Researcher: Which surface does the binder have to cover? The target is a transcription regulator AsnC/Lrp ligand binding domain-containing protein from an unclassified Nitrososphaerota archaeon, and the binder is a nanobody of 123 residues. Both are numbered sequentially along the chains given here.
Target sequence: MSKAFVLLNCDIGSHDTIIDELLTFKGVSYAHKTHGVYDIIVMLELSSQQELRIGIEKIRRMDALRSSLTLIVTKE
Starting nanobody sequence: QVQLQESGGGLVQPGGSLRLSCAASGDTSNIFMVGWYRQAPGHQRELVAVKLRSGDTFYTESVKGRFTISRDNARKMVYLQMNSLKPEDTAVYYCNALVRDLRYGSDYYYDYWGQGTQVTVSS

Structure prediction before any mutation:
């Protein structure tokens, strides 16, 4: 399994709607509010790096996002 | 390379407390995110808590308000303070760190794991 975290900032008041939508996406293991600079943390687990990138791009296309930071986990 | 070593697990009664420690060694300057995961017998490893370099934290719902992740950069330590422990918290706890992978640009990270420490909550 390939893994990534995506950290999101979103429009005021939209994070519950975004979390609900994120939990319908393939490979999303966690989607939760955070405390601090970011609003939401998402964990993706998918069978390949290619599928992982597709999932990340799907998240990035969501309308209510203001910014994102992607952390793709790789092997040395 | 980063090496992680957990300690502080043990047997505790329900309602009790434990503080898990994770000593980090090697090139710790590029650690972006630290975390604790746990795995109970017959279950998949689950995320418990994370702390980003920015200070942002996340806790899985079942431990929120009871567990606190912290980091001491000077001592190269990561901690998990676990209060109000329940039998459901029984698991092997793993320390984890994400370290920036400079070979692939800004989006890529290696993860490193400790060997785990057993926490058992039983009367």
């Amino acid at each position: 399994m390939s893994k990534a975290f995506v950290l999101l900032n979103c429009d005021i008041g939209s994070h519950d709607t975004i979390i609900d939508e994120l939990l319908t996406f393939k490979g999303v293991s966690y989607a939760h509010k955070t405390h601090g600079v970011y609003d939401i943390i998402v964990m993706l687990e998918l069978s390949s790096q290619q599928e992982l990138r597709i999932g990340i791009e799907k998240i990035r296309r969501m309308d209510a996002l203001r910014s994102s930071l992607t952390l793709i986990v790789t092997k040395e | 390379q980063v090496q992680l070593q957990e300690s502080g697990g043990g047997l505790v009664q329900p309602g009790g407390s434990l503080r898990l420690s994770c000593a980090a060694s090697g090139d710790t300057s590029n650690i972006f995110m630290v975390g604790w995961y746990r795995q109970a017998p017959g279950h998949q490893r689950e995320l418990v808590a994370v702390k980003l370099r920015s200070g942002d934290t996340f806790y899985t719902e079942s431990v929120k308000g009871r567990f606190t992740i912290s980091r001491d950069n000077a001592r190269k330590m990561v901690y998990l303070q676990m209060n109000s422990l329940k039998p459901e918290d029984t698991a092997v706890y793993y320390c984890n760190a994400l370290v920036r992978d400079l070979r692939y640009g800004s989006d890529y990270y290696y993860d490193y794991w400790g060997q785990g420490t057993q926490v058992t909550v039983s009367s």

Modeller: Mostly the target's β-strands, plus a loop at one side. The strand residues include K3, F5, L7, Y30, I41, M43 and the run from L69 to K75; the loop runs from T34 to Y38, and E76 sits at the far end. So the surface has a greasy middle, several positive charges and exposed backbone. In the starting model, CDR3 of the nanobody lies along L69 to E76, CDR2 covers Y30 to Y38, and F32 and M33 of CDR1 reach the greasy middle.

Researcher: How solid is all this?

Modeller: Structures and outcomes alike are computed from predicted interfaces; nobody has measured binding. Each mutant is compared with the parent sequence, the best design so far, and replaces it only if it scores above it.

Researcher: Start with the double mutant D56I/D107W. D56 is in CDR2 and D107 is in CDR3.

Modeller: It scores below the parent sequence. D56 lies against the target's H35, G36 and V37, and its side chain H-bonds to the backbone of V37 and Y38. I56 still touches that loop but loses those H-bonds, as a nonpolar side chain must. W107 keeps the backbone pairing with I72 and adds contact with R60 and T70. The two swaps can't be separated here.

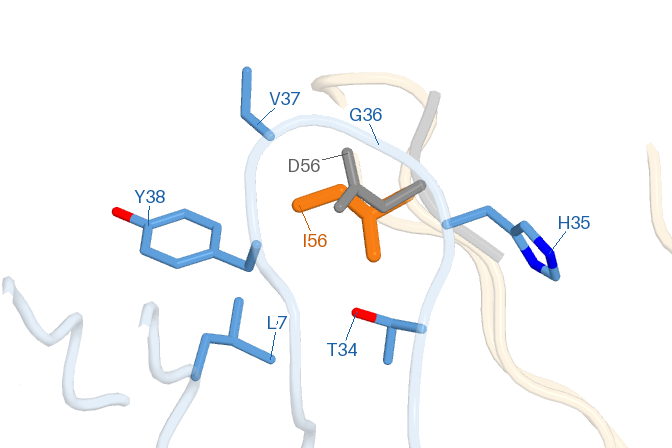
Close-up of the D56I swap, with the old side chain in gray, the new one in orange and the target's residues, including H35, G36, V37 and Y38, in blue. Throughout, dashed lines are the polar contacts of just the one model drawn; the text follows the consensus of the predictions, so the two can differ.

Researcher: Next, Y112D, near the end of CDR3.

Modeller: The modelled interface deteriorates badly, and the parent sequence stays. Y112 packs against the target's E76 and H-bonds to it. The model can't place D112 with any confidence, so its contacts can't be read. A likely reason is charge: the swap removes an aromatic ring and puts a negative group near another one.

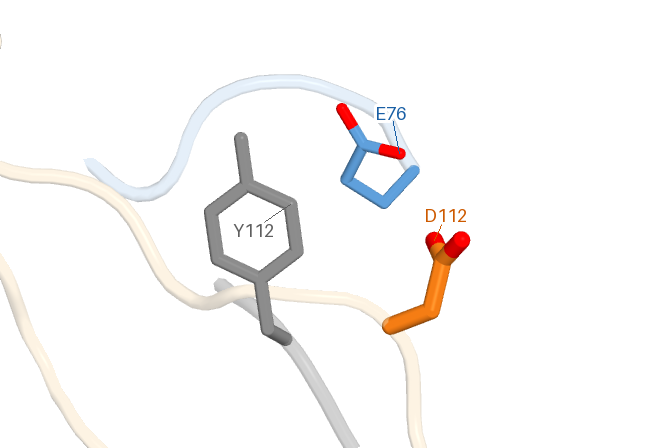
Close-up of the Y112D swap beside the target's E76.

Researcher: And D111E, one position earlier in CDR3?

Modeller: This mutant scores above the parent sequence and replaces it, so E111 is carried forward. The contacts look the same before and after: a salt bridge with the target's K3 and packing against V73. Glutamate keeps the charge on a slightly longer side chain, which may suit this spot better, but the contacts themselves don't show why.

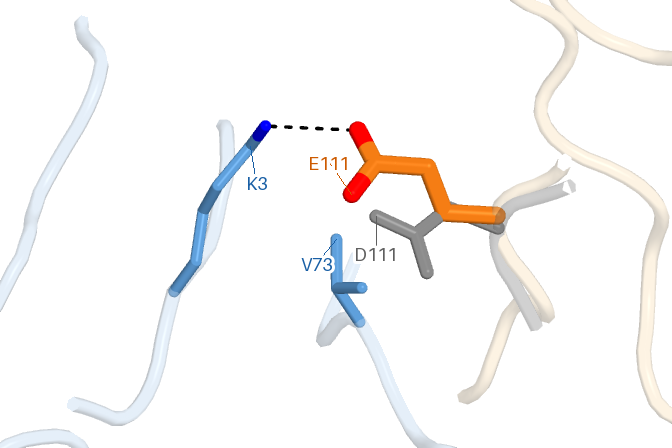
Close-up of the D111E swap with the target's K3 and V73.

Researcher: Y108Q swaps a CDR3 tyrosine for a polar side chain.

Modeller: It is expected to be a weaker binder than the parent sequence. Y108 packs on the target's I72 and T74 and H-bonds to R53. Q108 keeps I72 and H-bonds to T74, but loses R53. Nearby, L98 gains contact with V73 while Y110 loses K75. Perhaps a polar amide covers I72 less well than a large aromatic ring.

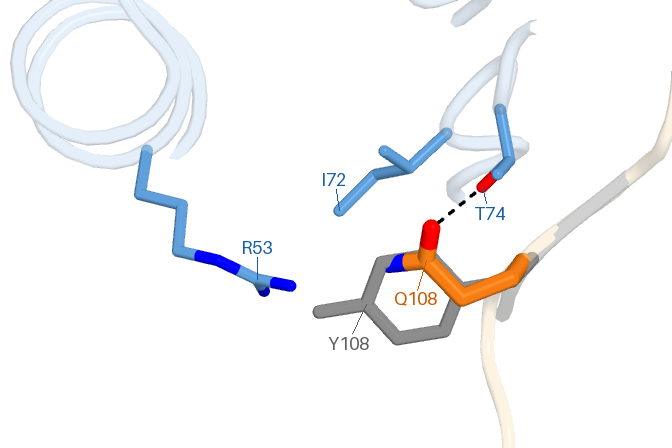
Close-up of the Y108Q swap with the target's R53, I72 and T74.

Researcher: Back to CDR2 for D56E. The charge stays and the side chain grows.

Modeller: The swap is expected to hurt. E56 still packs on the target's H35, G36 and V37, but of the two H-bonds to the loop's backbone only the one to V37 remains; the one to Y38 is gone. L52 of the nanobody also loses its contact with Y38. The shorter acid seems to fit this loop better.

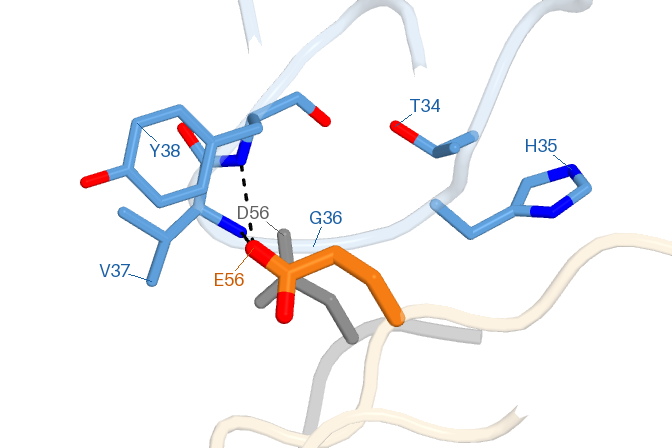
Close-up of the D56E swap at the target loop holding H35, G36, V37 and Y38.

Researcher: D107F puts an aromatic ring at position 107 by itself.

Modeller: That scores below the parent sequence too. The backbone pairing with the target's I72 survives, since it doesn't depend on the side chain, but Y108 next door loses its H-bond to R53. The swap also removes a negative charge from a region with arginines close by, which may count against it.

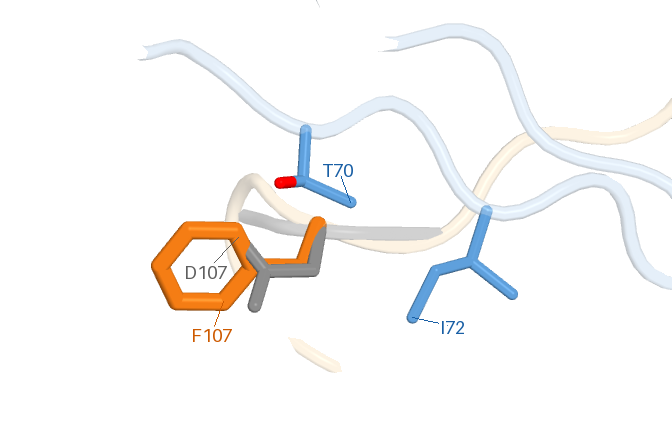
Close-up of the D107F swap near the target's T70 and I72.

Researcher: Now a CDR3 pair, L98Y/Y109D.

Modeller: The mutant falls far below the parent sequence. There, L98 packs on the target's F5, while Y109 packs on L71 and pairs through its backbone with I72 and T74. Neither new residue is placed confidently. A charged aspartate is a poor match for a greasy patch, though the pair doesn't show which swap does the damage.

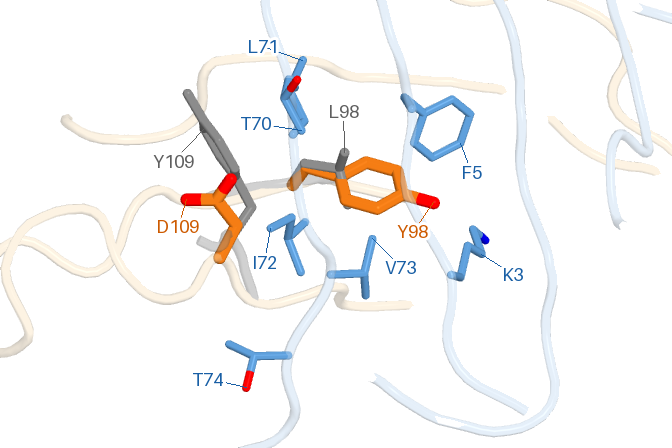
Close-up of L98Y and Y109D laid onto the earlier design's pose, with target residues including F5, L71, I72 and T74.

Researcher: Y108N returns to position 108 with a shorter polar side chain.

Modeller: It is predicted to bind less well than the parent sequence. N108 only grazes the target's I72 and T74, and the H-bond to R53 disappears. L52 loses Y38 and Y110 loses K75 as well. The plain inference is size: asparagine is too small to replace the tyrosine's contact.

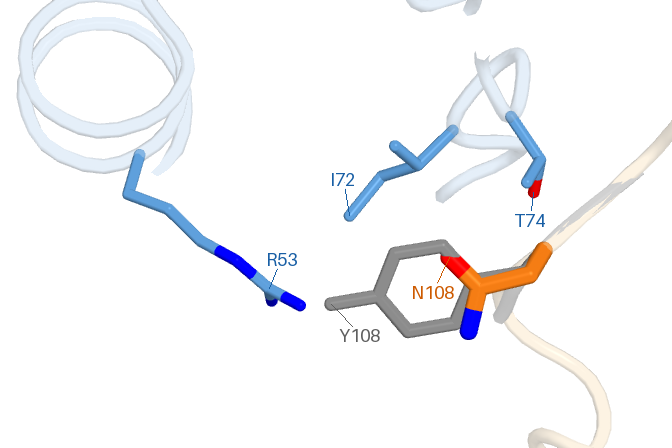
Close-up of the Y108N swap with the target's R53, I72 and T74.

Researcher: In CDR2, F58S trades a large aromatic for a small polar residue.

Modeller: The modelled interface improves, and S58 joins the parent sequence. F58 packs on the target's H32 and I41. S58 instead touches Y30 and T34, and H-bonds to Y30 and to the backbone of K33. Elsewhere, Y37 of the nanobody gains an H-bond to K3 and contact with M43, while F32 trades L69 for L7. A small hydroxyl probably suits the polar groups here better than a bulky ring.

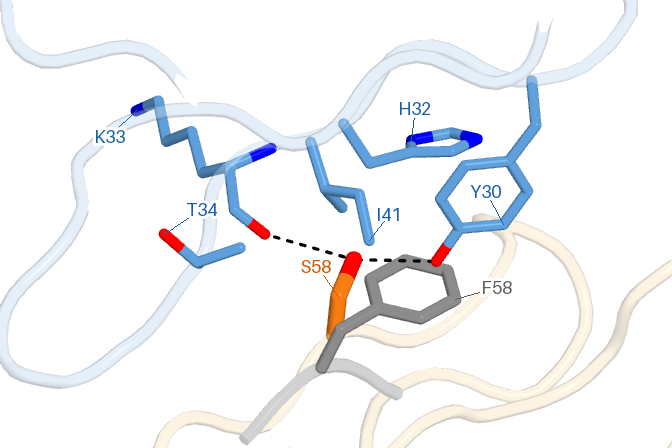
Close-up of the F58S swap among the target's Y30, H32, K33, T34 and I41.

Researcher: L98R/Y109L changes the same CDR3 pair as before, with different side chains.

Modeller: A much weaker binder is expected, and the parent sequence stands. L98 had packed on the target's F5 and V73, and Y109 on L71; neither R98 nor L109 gets a confident position. Arginine's charge sits badly against greasy residues, but again the two swaps came together, so the blame can't be divided.

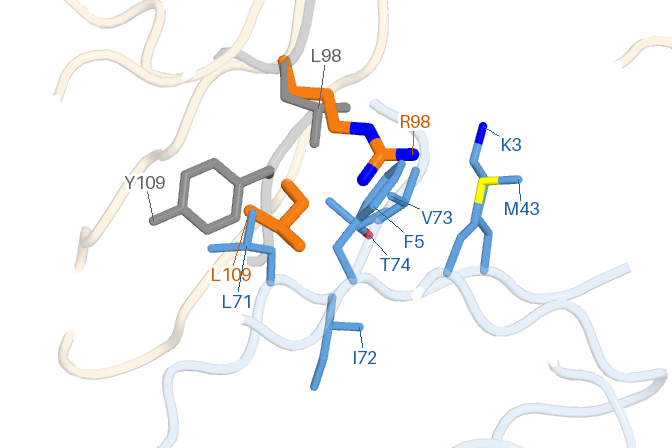
Close-up of L98R and Y109L laid onto the earlier design's pose, with target residues including F5, L71, I72 and V73.

Researcher: What about S58D, an acid at the new serine?

Modeller: It scores far below the parent sequence, although D58 makes plenty of contacts: H-bonds to the target's Y30 and H32, and packing on both, T34 and I41. It does lose the serine's H-bond to the backbone of K33, and Y37 loses M43. Those losses look small beside the size of the drop, so the contacts don't fully explain it.

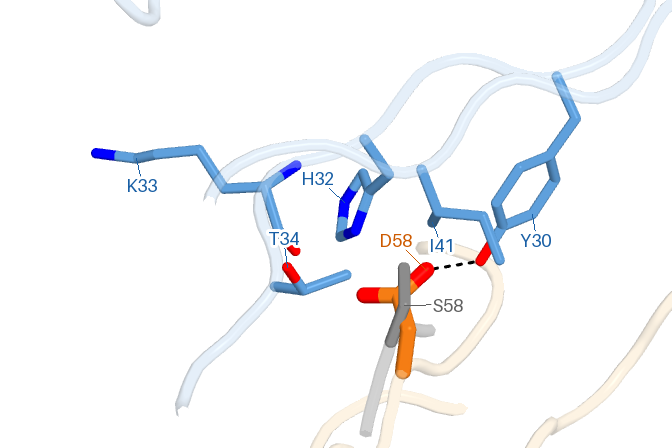
Close-up of the S58D swap among the target's Y30, H32, K33, T34 and I41.

Researcher: Then D107E/Y108L, two neighbours in CDR3.

Modeller: Together they score above the parent sequence, and both are carried forward. E107 keeps the backbone pairing with the target's I72 and now packs on it too. L108 also packs on I72, but gives up the tyrosine's contact with T74 and its H-bond to R53. More nonpolar contact around I72 may be the gain, though this mutant can't say which swap supplies it.

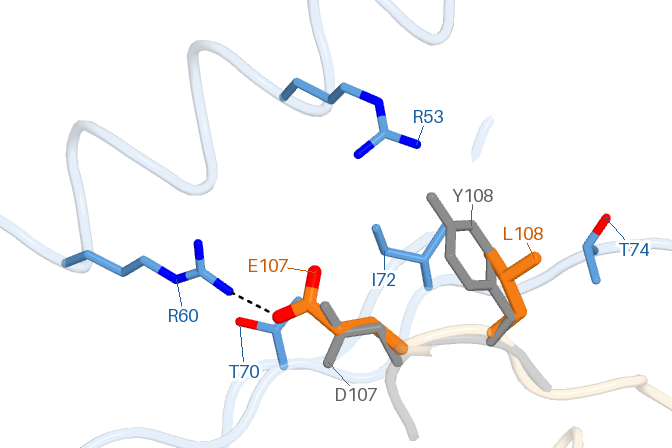
Close-up of D107E and Y108L near the target's R53, R60, T70, I72 and T74.

Researcher: E107S/E111D alters one of those new residues and puts the original aspartate back at 111.

Modeller: The modelled interface deteriorates sharply. D111 still holds the salt bridge with the target's K3 and the packing on V73. S107, however, loses the backbone pairing with I72 and hardly meets it or T70. Y37 also loses K3 and M43. The contacts point more towards S107, but don't prove it.

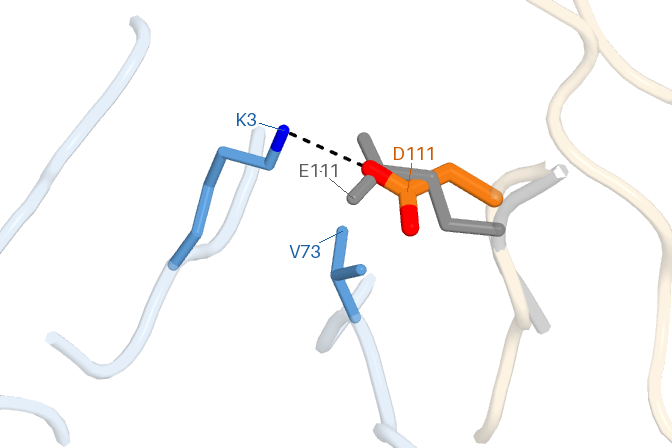
Close-up of the E111D swap with the target's K3 and V73.

Researcher: Y109H tests position 109 alone.

Modeller: Large drop: it scores far below the parent sequence. The tyrosine's packing on the target's L71 and its backbone pairing with I72 and T74 can't be confirmed for H109, which the model doesn't place confidently. Histidine is aromatic but smaller and more polar, and that may be a poor exchange over a leucine.

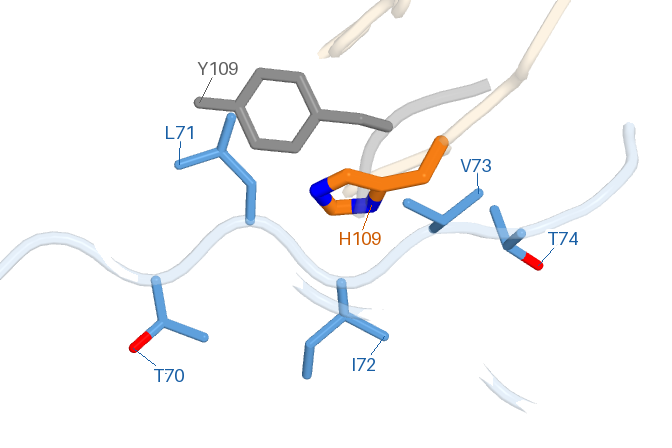
Close-up of Y109H laid onto the earlier design's pose, with the target's T70, L71, I72, V73 and T74.

Researcher: S58G removes the side chain at 58 altogether.

Modeller: It is expected to be a far weaker binder. The serine's H-bonds to the target's Y30 and to the backbone of K33 come from its side chain, and glycine has none to offer. G58 isn't confidently placed either.

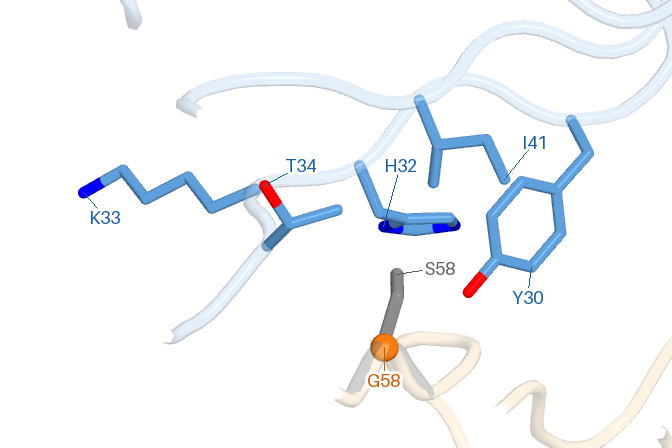
Close-up of S58G laid onto the earlier design's pose, with the target's Y30, H32, K33, T34 and I41.

Researcher: E107D restores aspartate at 107, with L108 kept.

Modeller: The mutant scores below the parent sequence, even though D107 gains a salt bridge with the target's R53 and keeps both the pairing with I72 and the packing on it. The contacts don't explain this one. It does isolate a point the earlier pair left open: next to L108, glutamate is favoured over aspartate.

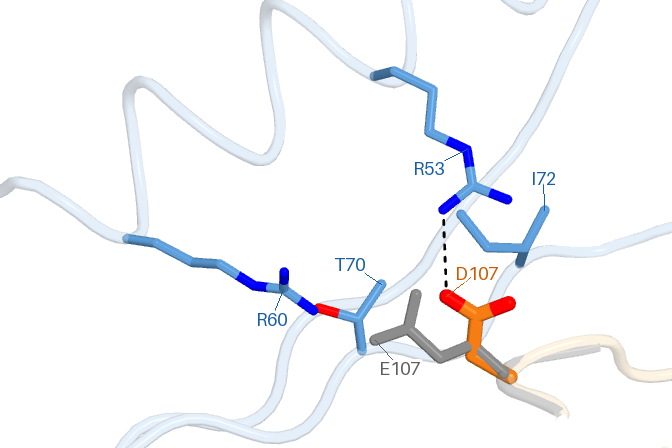
Close-up of the E107D swap near the target's R53, R60, T70 and I72.

Researcher: T57F/Y59R changes the residues on either side of S58.

Modeller: It is expected to hurt badly. Yet the backbone pairings remain, 57 with the target's H35 and 59 with Y30, and F57 even packs on H35. The one listed loss is S58's contact with T34. That hardly accounts for so large a fall, and the swaps can't be told apart.

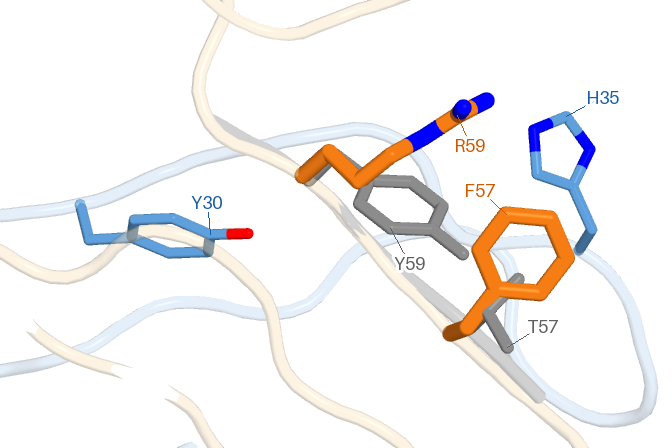
Close-up of T57F and Y59R with the target's Y30 and H35.

Researcher: And S58R, a long positive side chain?

Modeller: Far below the parent sequence again. R58 H-bonds to the target's H32 and to the backbone of K33, and packs on Y30, H32 and I41, but loses the H-bond to Y30. Y37 loses K3 and M43, and L47 loses M43. Placing a positive charge near K33 is a plausible cost.

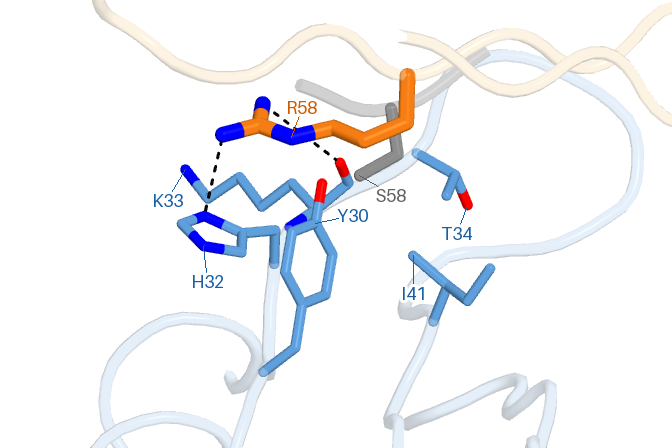
Close-up of the S58R swap among the target's Y30, H32, K33, T34 and I41.

Researcher: So which design stands at the end?

Modeller: The one carrying F58S, D107E, Y108L and D111E. It scores far above the starting design, and its interface is modelled with confidence.
Final nanobody sequence: QVQLQESGGGLVQPGGSLRLSCAASGDTSNIFMVGWYRQAPGHQRELVAVKLRSGDTSYTESVKGRFTISRDNARKMVYLQMNSLKPEDTAVYYCNALVRDLRYGSELYYEYWGQGTQVTVSS

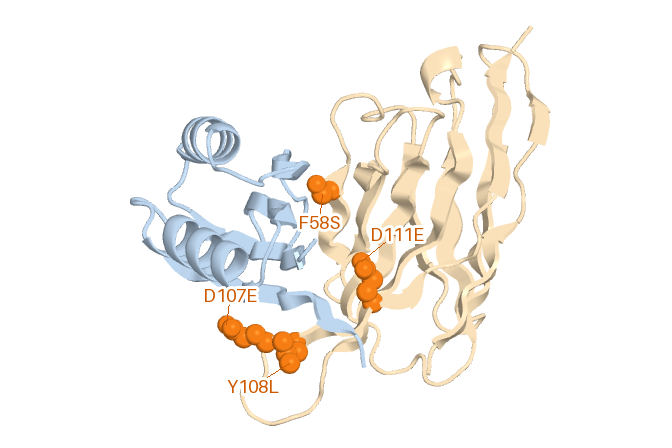
The whole final complex, with the target in pale blue, the nanobody in pale orange and the side chains that differ from the start as orange spheres.

Researcher: What does this target want from a binder?

Modeller: The predictions favor matching each part of the surface in kind. At 56, they favor aspartate, whose side chain H-bonds to the backbone of the target's V37 and Y38; glutamate scores lower. At 58, they favor a small, uncharged hydroxyl: phenylalanine, glycine, aspartate and arginine all do worse, so extra contacts there don't guarantee a better score.

Researcher: And along CDR3?

Modeller: Keep Y109 over L71, since even histidine alone costs a lot, and keep Y112 beside E76, avoiding an acid there. L98 suits the greasy F5 and V73, but its replacements were only tried alongside changes at 109, so that lesson is tentative. At 108, cover I72 with a large or greasy side chain; glutamine and asparagine both score below tyrosine. Leucine won only together with E107, so it was never compared with tyrosine alone. At 107, glutamate beats aspartate beside L108, and phenylalanine scores below aspartate beside Y108. At 111, an acid faces K3, with glutamate ahead of aspartate in the one clean comparison.